The starting design was a 73-residue helical minibinder that laid its fourth helix, along with a loop and the start of its second helix, against a chemotaxis phosphatase CheX-like domain-containing protein from an Acidobacteriota bacterium. Every structure and binding outcome here came from computation, and none was measured.

Target: MRFTHEDLFEILETIWSTQLGFELDDNEQSDAVTKEAEESLMTGTVQISGGFAGAVHLICGRSVVRAAAARMFSVPEVELTDEDLRDALGELTNMVGGNVKTLLPGSEFISLPTVIEGSNYGIARLDSDIVAETQGFYEGRPLRAVLLADHR

Starting binder: SDAVKQAMKALLRLLQSLVDQLEAGADEIKEQILQFMKDHGLTAEEFLDILDGIGEDNHVSRIARKMIEHEAR

In silico complex, binder last:
Amino acid sequence: MRFTHEDLFEILETIWSTQLGFELDDNEQSDAVTKEAEESLMTGTVQISGGFAGAVHLICGRSVVRAAAARMFSVPEVELTDEDLRDALGELTNMVGGNVKTLLPGSEFISLPTVIEGSNYGIARLDSDIVAETQGFYEGRPLRAVLLADHR
Amino acid sequence: SDAVKQAMKALLRLLQSLVDQLEAGADEIKEQILQFMKDHGLTAEEFLDILDGIGEDNHVSRIARKMIEHEAR
Repeated sequence: MRFTHEDLFEILETIWSTQLGFELDDNEQSDAVTKEAEESLMTGTVQISGGFAGAVHLICGRSVVRAAAARMFSVPEVELTDEDLRDALGELTNMVGGNVKTLLPGSEFISLPTVIEGSNYGIARLDSDIVAETQGFYEGRPLRAVLLADHR
Repeated sequence: SDAVKQAMKALLRLLQSLVDQLEAGADEIKEQILQFMKDHGLTAEEFLDILDGIGEDNHVSRIARKMIEHEAR
């Protein structure tokens, strides 16, 4: 086995730090984390094909996406539109997918990102095997990345 | 020919290469674009007009557009 859960976390952390200027924590933090009302999720997905066939999912709470978009675009959070959030998650998903693709032997193509409200991971999981998955925390709020391989 | 346009195109391509290698991110993009505008005496509107004329559609150009559009407001 060549691709690990830690490889995926390293990709995720590197993208957050280099692109957004923020370090992801690899474990849950206590305190300062609000007992929040449930927040909606957003998911970015890209397909990888060639010698590897599968998908990358980047699953984030909406507040995490908003914070990332503000950093990415240098725009105050209150000025961001829903389109800005989708654009930012799409860009992040594309970066995660591209870095994953470079580490997968024989992979040749990555799709454009698809961004949805909620998550399609449960449905995609039915026809796939988990190659790697990881969770990071931004200010105590979780985000997940999952690499799936299509069943043959 | 338009020397500022060619210089901007070169900058955007350099920044995109650095982003692809994970050696530059949003802060570096912002710094370089603002410095470019200062060096060439460009307003936000002038920068956006030139950017539209270049027509490249990649991560760096999309970030630059959104960032400068918000600054122009």

On helix 4, binder H59 and I63 covered a hydrophobic patch formed by target M72, F73 and M95. Binder R62 made a salt bridge to target E91, and binder K66 bridged to target D84 and D87. Off that helix, binder A24 and A26 held target Q19 through backbone hydrogen bonds.

With A to V at position 24 and K to E at position 30, predicted binding weakened. Binder A24 had bonded to target Q19 and binder K30 had rested against target S74. The mutant could not be placed reliably, so the cause stayed open, and the starting design remained the current lead.

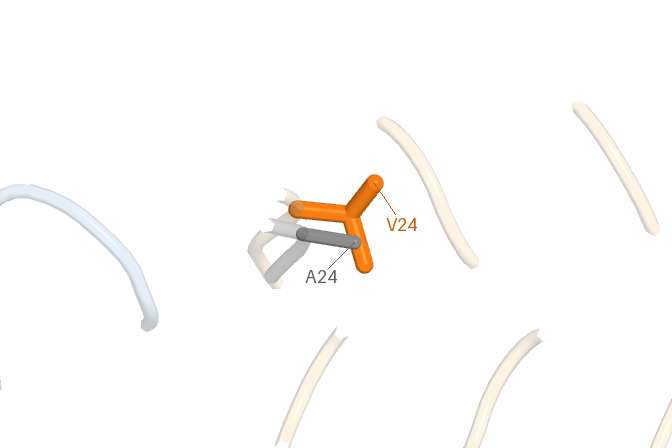
A to V at position 24 on the earlier pose, old side chain gray and new orange, with no target residue (blue in other close-ups) near enough to draw. These views use one predicted model apiece and draw its polar contacts as dashes; the discussion ignores those that don't recur across predictions.

Predicted binding with L to D at position 14 and L to Q at position 22 improved, making this the current lead. In the binder's loop, L22 had leaned on target T14, whereas the amide of Q22 hydrogen-bonded to target N99. That bond may have helped, but binder position 14, which had no steady target contact, changed too.

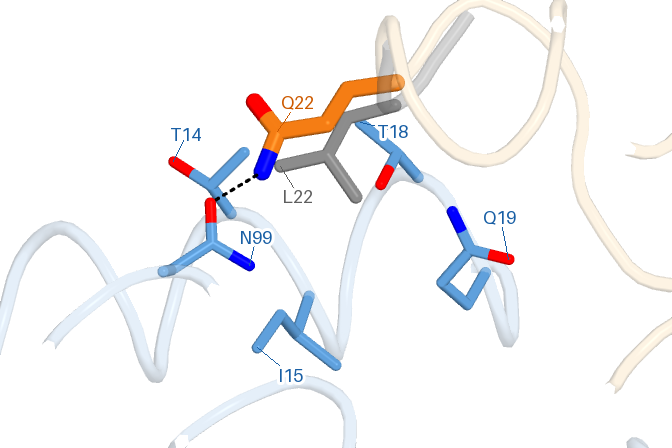
L to Q at position 22, near target T14, T18, Q19 and N99.

When introduced into this binder, M to S at position 67 impaired predicted binding. The methionine had lain against target F73 and S74. Serine was probably too short to replace it, though no dependable pose emerged to check.

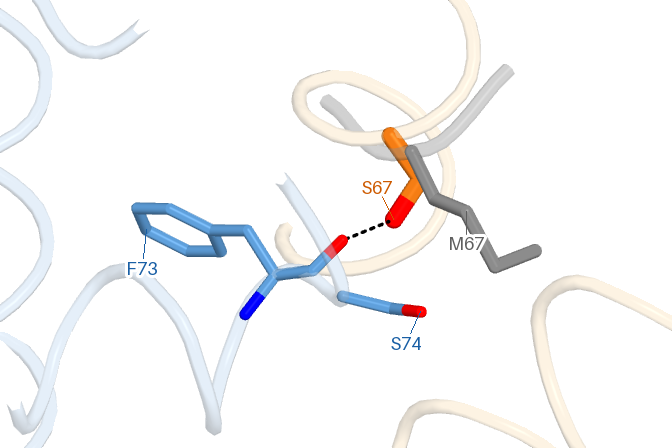
M to S at position 67, beside target F73 and S74.

With A to E at position 24, H to R at position 59 and K to I at position 66, modelled binding weakened sharply, leaving no trustworthy pose. Isoleucine could not reproduce the lysine's salt bridges to target D84 and D87, and arginine may have fitted poorly where histidine had hydrogen-bonded to target E91. The individual effects could not be separated.

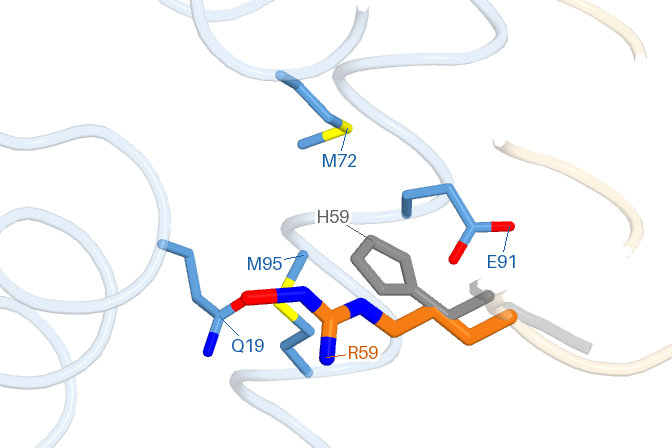
H to R at position 59, among target Q19, M72, E91 and M95.

Predicted binding with R to H at position 62 and K to R at position 66 worsened greatly, and the placement became uncertain. Histidine, shorter and mostly neutral, would struggle to keep the salt bridge to target E91. Arginine preserved the charge that had faced target D84 and D87, but this did not sustain the double mutant.

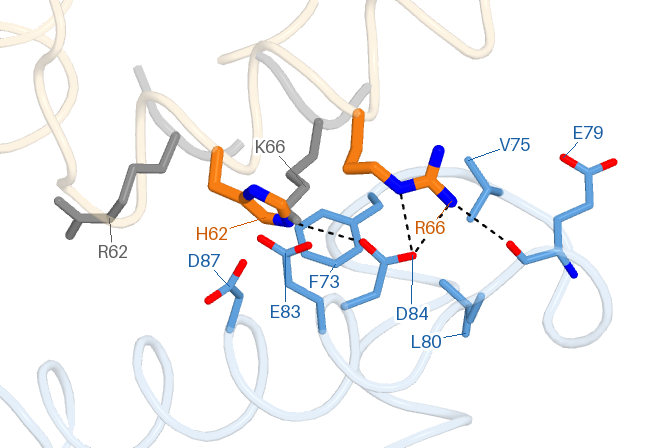
R to H at position 62 and K to R at position 66, with target F73, D84 and D87.

Introducing A to V at position 24 and I to M at position 63 impaired computed binding. Binder V24 kept the backbone bond to target Q19. Binder I63 had touched both target M72 and F73, while M63 reached only M72, suggesting that the flexible methionine filled this patch less well.

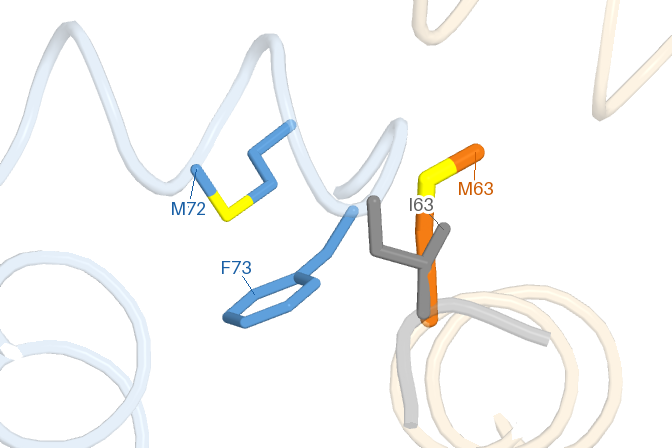
I to M at position 63, against target M72 and F73.

With H to Y at position 40 and I to V at position 63, predicted binding improved greatly, and both mutations joined the current lead. Valine touched target M72 and F73 just as isoleucine had, and binder position 40 made no steady contact either way. The smaller branched side chain may have seated better, but the contacts did not explain the gain.

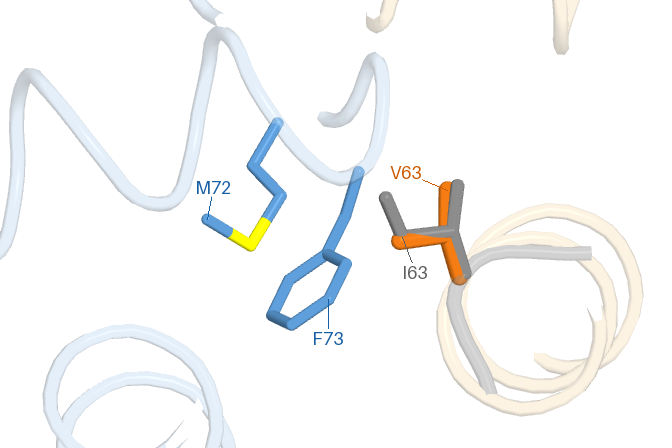
I to V at position 63, against target M72 and F73.

Modelled binding with A to K at position 26, R to F at position 62 and M to R at position 67 worsened sharply. Binder K26 met target L20 and R71 but lost the backbone bond to Q19. Binder F62 spread over target M72, F73, D87 and E91 without a salt bridge, and binder V63 left target F73. Binder R67 bonded to the backbone of target S74, but the new contacts apparently could not replace the old.

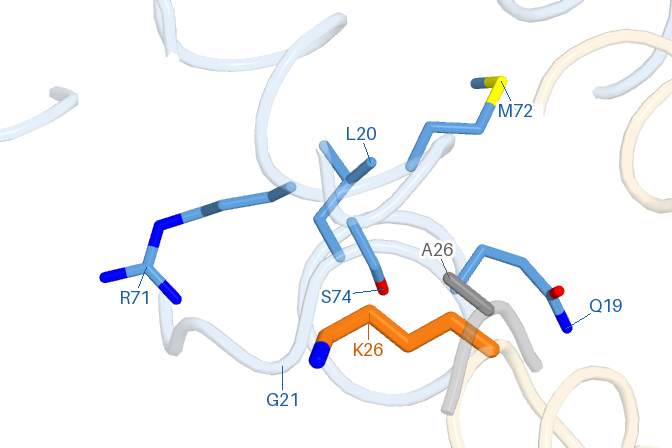
A to K at position 26, near target Q19, L20, R71 and M72.

When introduced into the current lead, A to Y at position 26 and V to A at position 63 severely impaired predicted binding. Both original residues had touched target M72. Tyrosine may have crowded the backbone pairing with target Q19 while alanine underfilled the hydrophobic patch, although there was no reliable pose to confirm either.

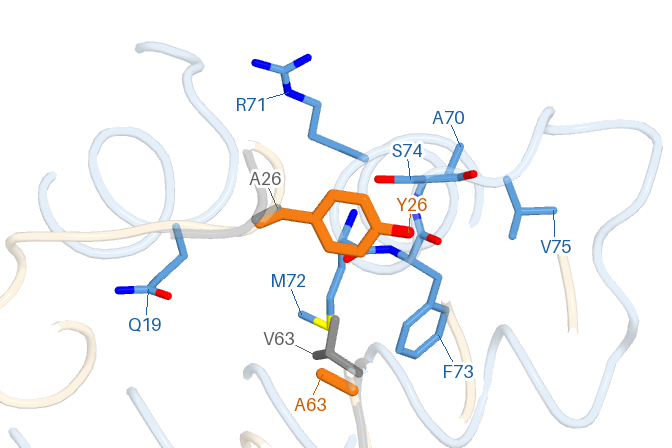
A to Y at position 26 and V to A at position 63 on the earlier pose, with target Q19, M72 and F73.

With A to V at position 24, A to L at position 26 and K to Y at position 66, computed binding weakened greatly, and no convincing arrangement remained. Likely costs were extra bulk beside target Q19 and the loss of the positive charge that had paired with target D84 and D87.

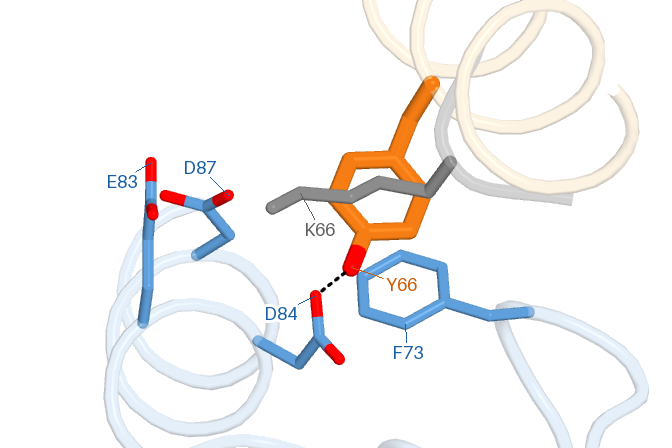
K to Y at position 66, near target F73, E83, D84 and D87.

Predicted binding with H to Y at position 59 alone worsened markedly. Tyrosine still touched target M72 and E91, but lacked histidine's hydrogen bond to E91 and its contact with M95. Binder A26 lost its backbone bond to target Q19, binder R62 switched from target E91 to D87, and binder D20 approached the like-charged target E91. The larger ring seemed to have shifted the whole interface in this background.

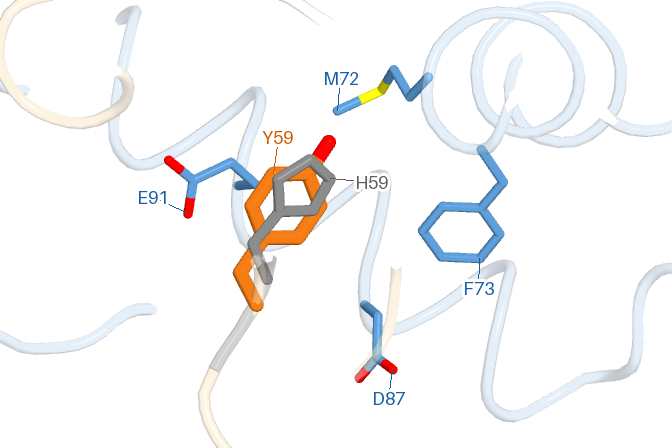
H to Y at position 59, with the old binder laid onto the new pose beside target M72, F73, D87 and E91.

When introduced by itself, Q to G at position 32 improved predicted binding and was carried forward. Neither residue at this helix 2 position touched the target steadily, so the effect was presumably indirect.

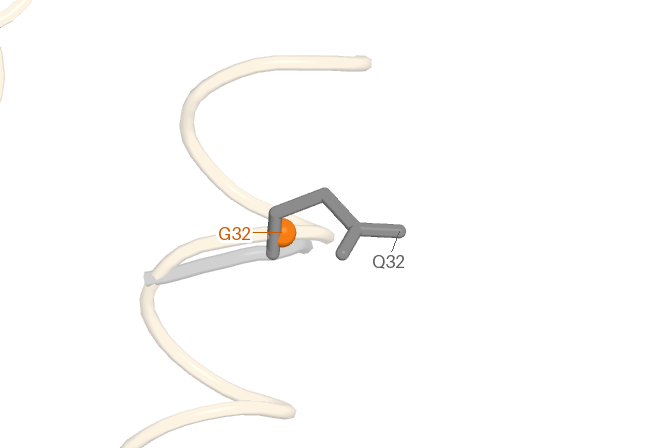
Q to G at position 32, with no target residue close enough to draw.

With G to A at position 53, H to Y at position 59 and E to R at position 71, modelled binding improved, and this mutant became the current lead. Binder Y59 again lacked the hydrogen bond, but now covered target M72, E91 and M95. Binder positions 53 and 71 had no steady contacts. Those mutations, or the glycine now at position 32, may have helped accommodate a tyrosine that had fared badly before.

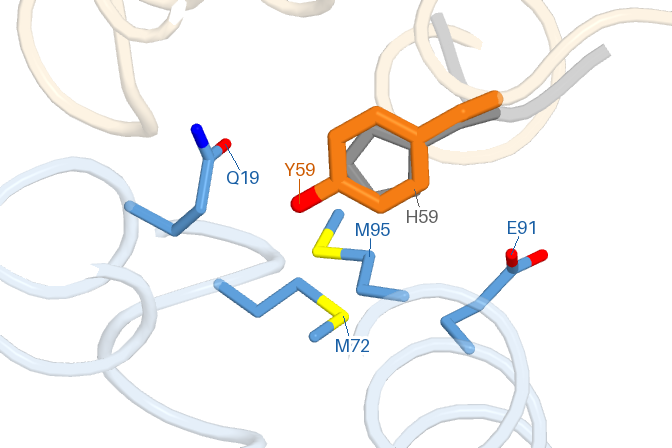
H to Y at position 59, among target Q19, M72, E91 and M95.

Predicted binding with Q to S at position 22, D to N at position 27 and Y to Q at position 59 worsened greatly. Binder position 22 only grazed the target before and after, and position 27 made no steady contact. The likeliest cause was losing the ring, since binder Q59 kept target M95 but gave up M72 and E91.

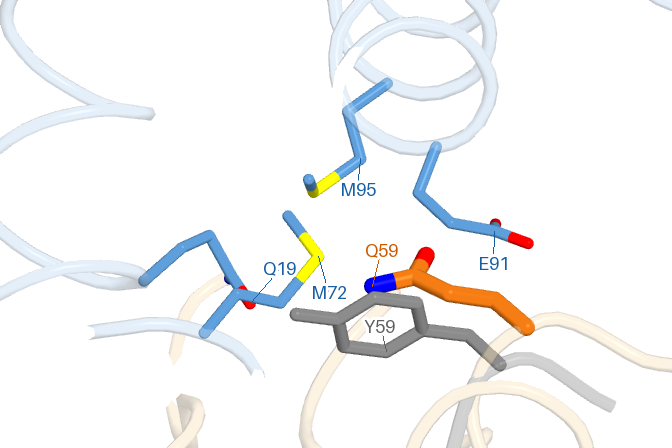
Y to Q at position 59, among target Q19, M72, E91 and M95.

Introducing V to A at position 19 and R to Q at position 62 strongly impaired computed binding. Binder A19 gained a backbone bond to target Q19, but the salt bridge to target E91 became a neutral glutamine's hydrogen bond, and binder V63 slipped off target M72. Extra hydrogen bonding apparently did not compensate.

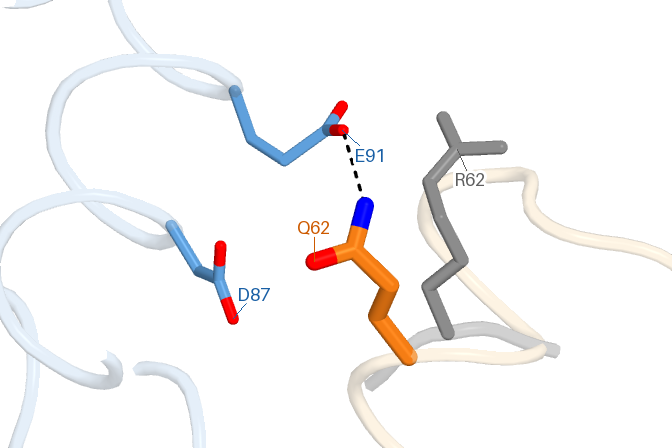
R to Q at position 62, beside target D87 and E91.

With K to Q at position 66, predicted binding weakened drastically, and the binder found no reliable pose. The lysine had lain along target F73 and paired with target D84 and D87. This single mutation isolated its importance, and because glutamine is also long and polar, the missing charge was the probable reason.

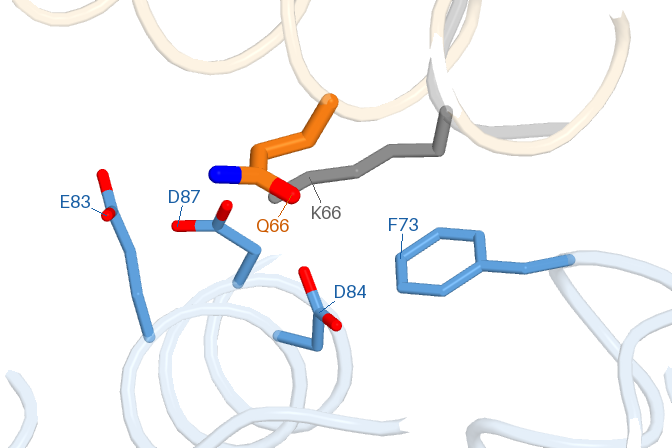
K to Q at position 66, near target F73, E83, D84 and D87.

Modelled binding with Y to D at position 59 and V to I at position 63 worsened sharply. Binder D59 hydrogen-bonded to target N94 and still touched M95, but it lost M72 and put a negative charge beside target E91. Binder I63 kept valine's contacts, so repulsion was a plausible cause, though the return to isoleucine may also have cost something.

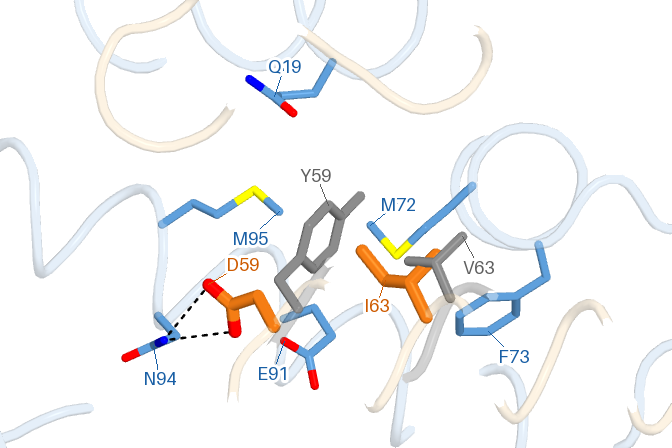
Y to D at position 59 and V to I at position 63, with target M72, F73, E91, N94 and M95.

The best design overall, predicted to bind far better than the start, therefore carried L to D at position 14, L to Q at 22, Q to G at 32, H to Y at 40, G to A at 53, H to Y at 59, I to V at 63 and E to R at 71.

Final binder: SDAVKQAMKALLRDLQSLVDQQEAGADEIKEGILQFMKDYGLTAEEFLDILDAIGEDNYVSRVARKMIEHRAR

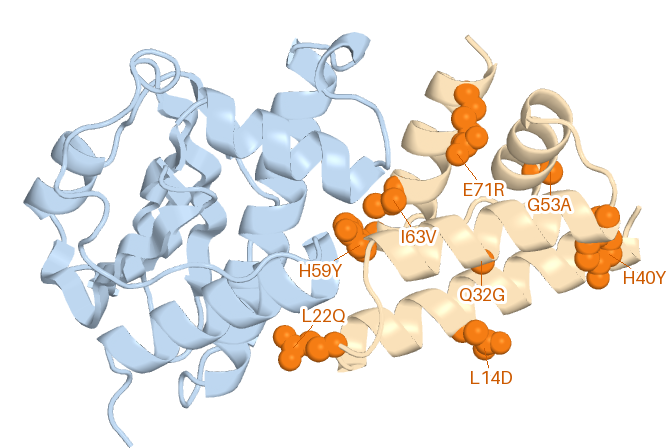
The final complex, with the target pale blue, the binder pale orange and the side chains that differ from the start as orange spheres.

The predictions favored a binder helix that met the target's acidic residues with positive charges while covering the neighboring hydrophobic patch. That meant lysine at binder position 66 for target D84 and D87, arginine at 62 for target E91, a compact branched residue such as valine at 63 for target M72 and F73, and methionine over serine at 67. Binder position 59 did best with a ring spanning target M72, E91 and M95, with the choice of histidine or tyrosine depending on the surrounding sequence. Alanines at binder positions 24 and 26 suited the backbone bonds to target Q19, although larger residues were only tried alongside other mutations. The predictions disfavored mutants that removed either positive charge, added bulk at position 26 or placed an acid beside target E91.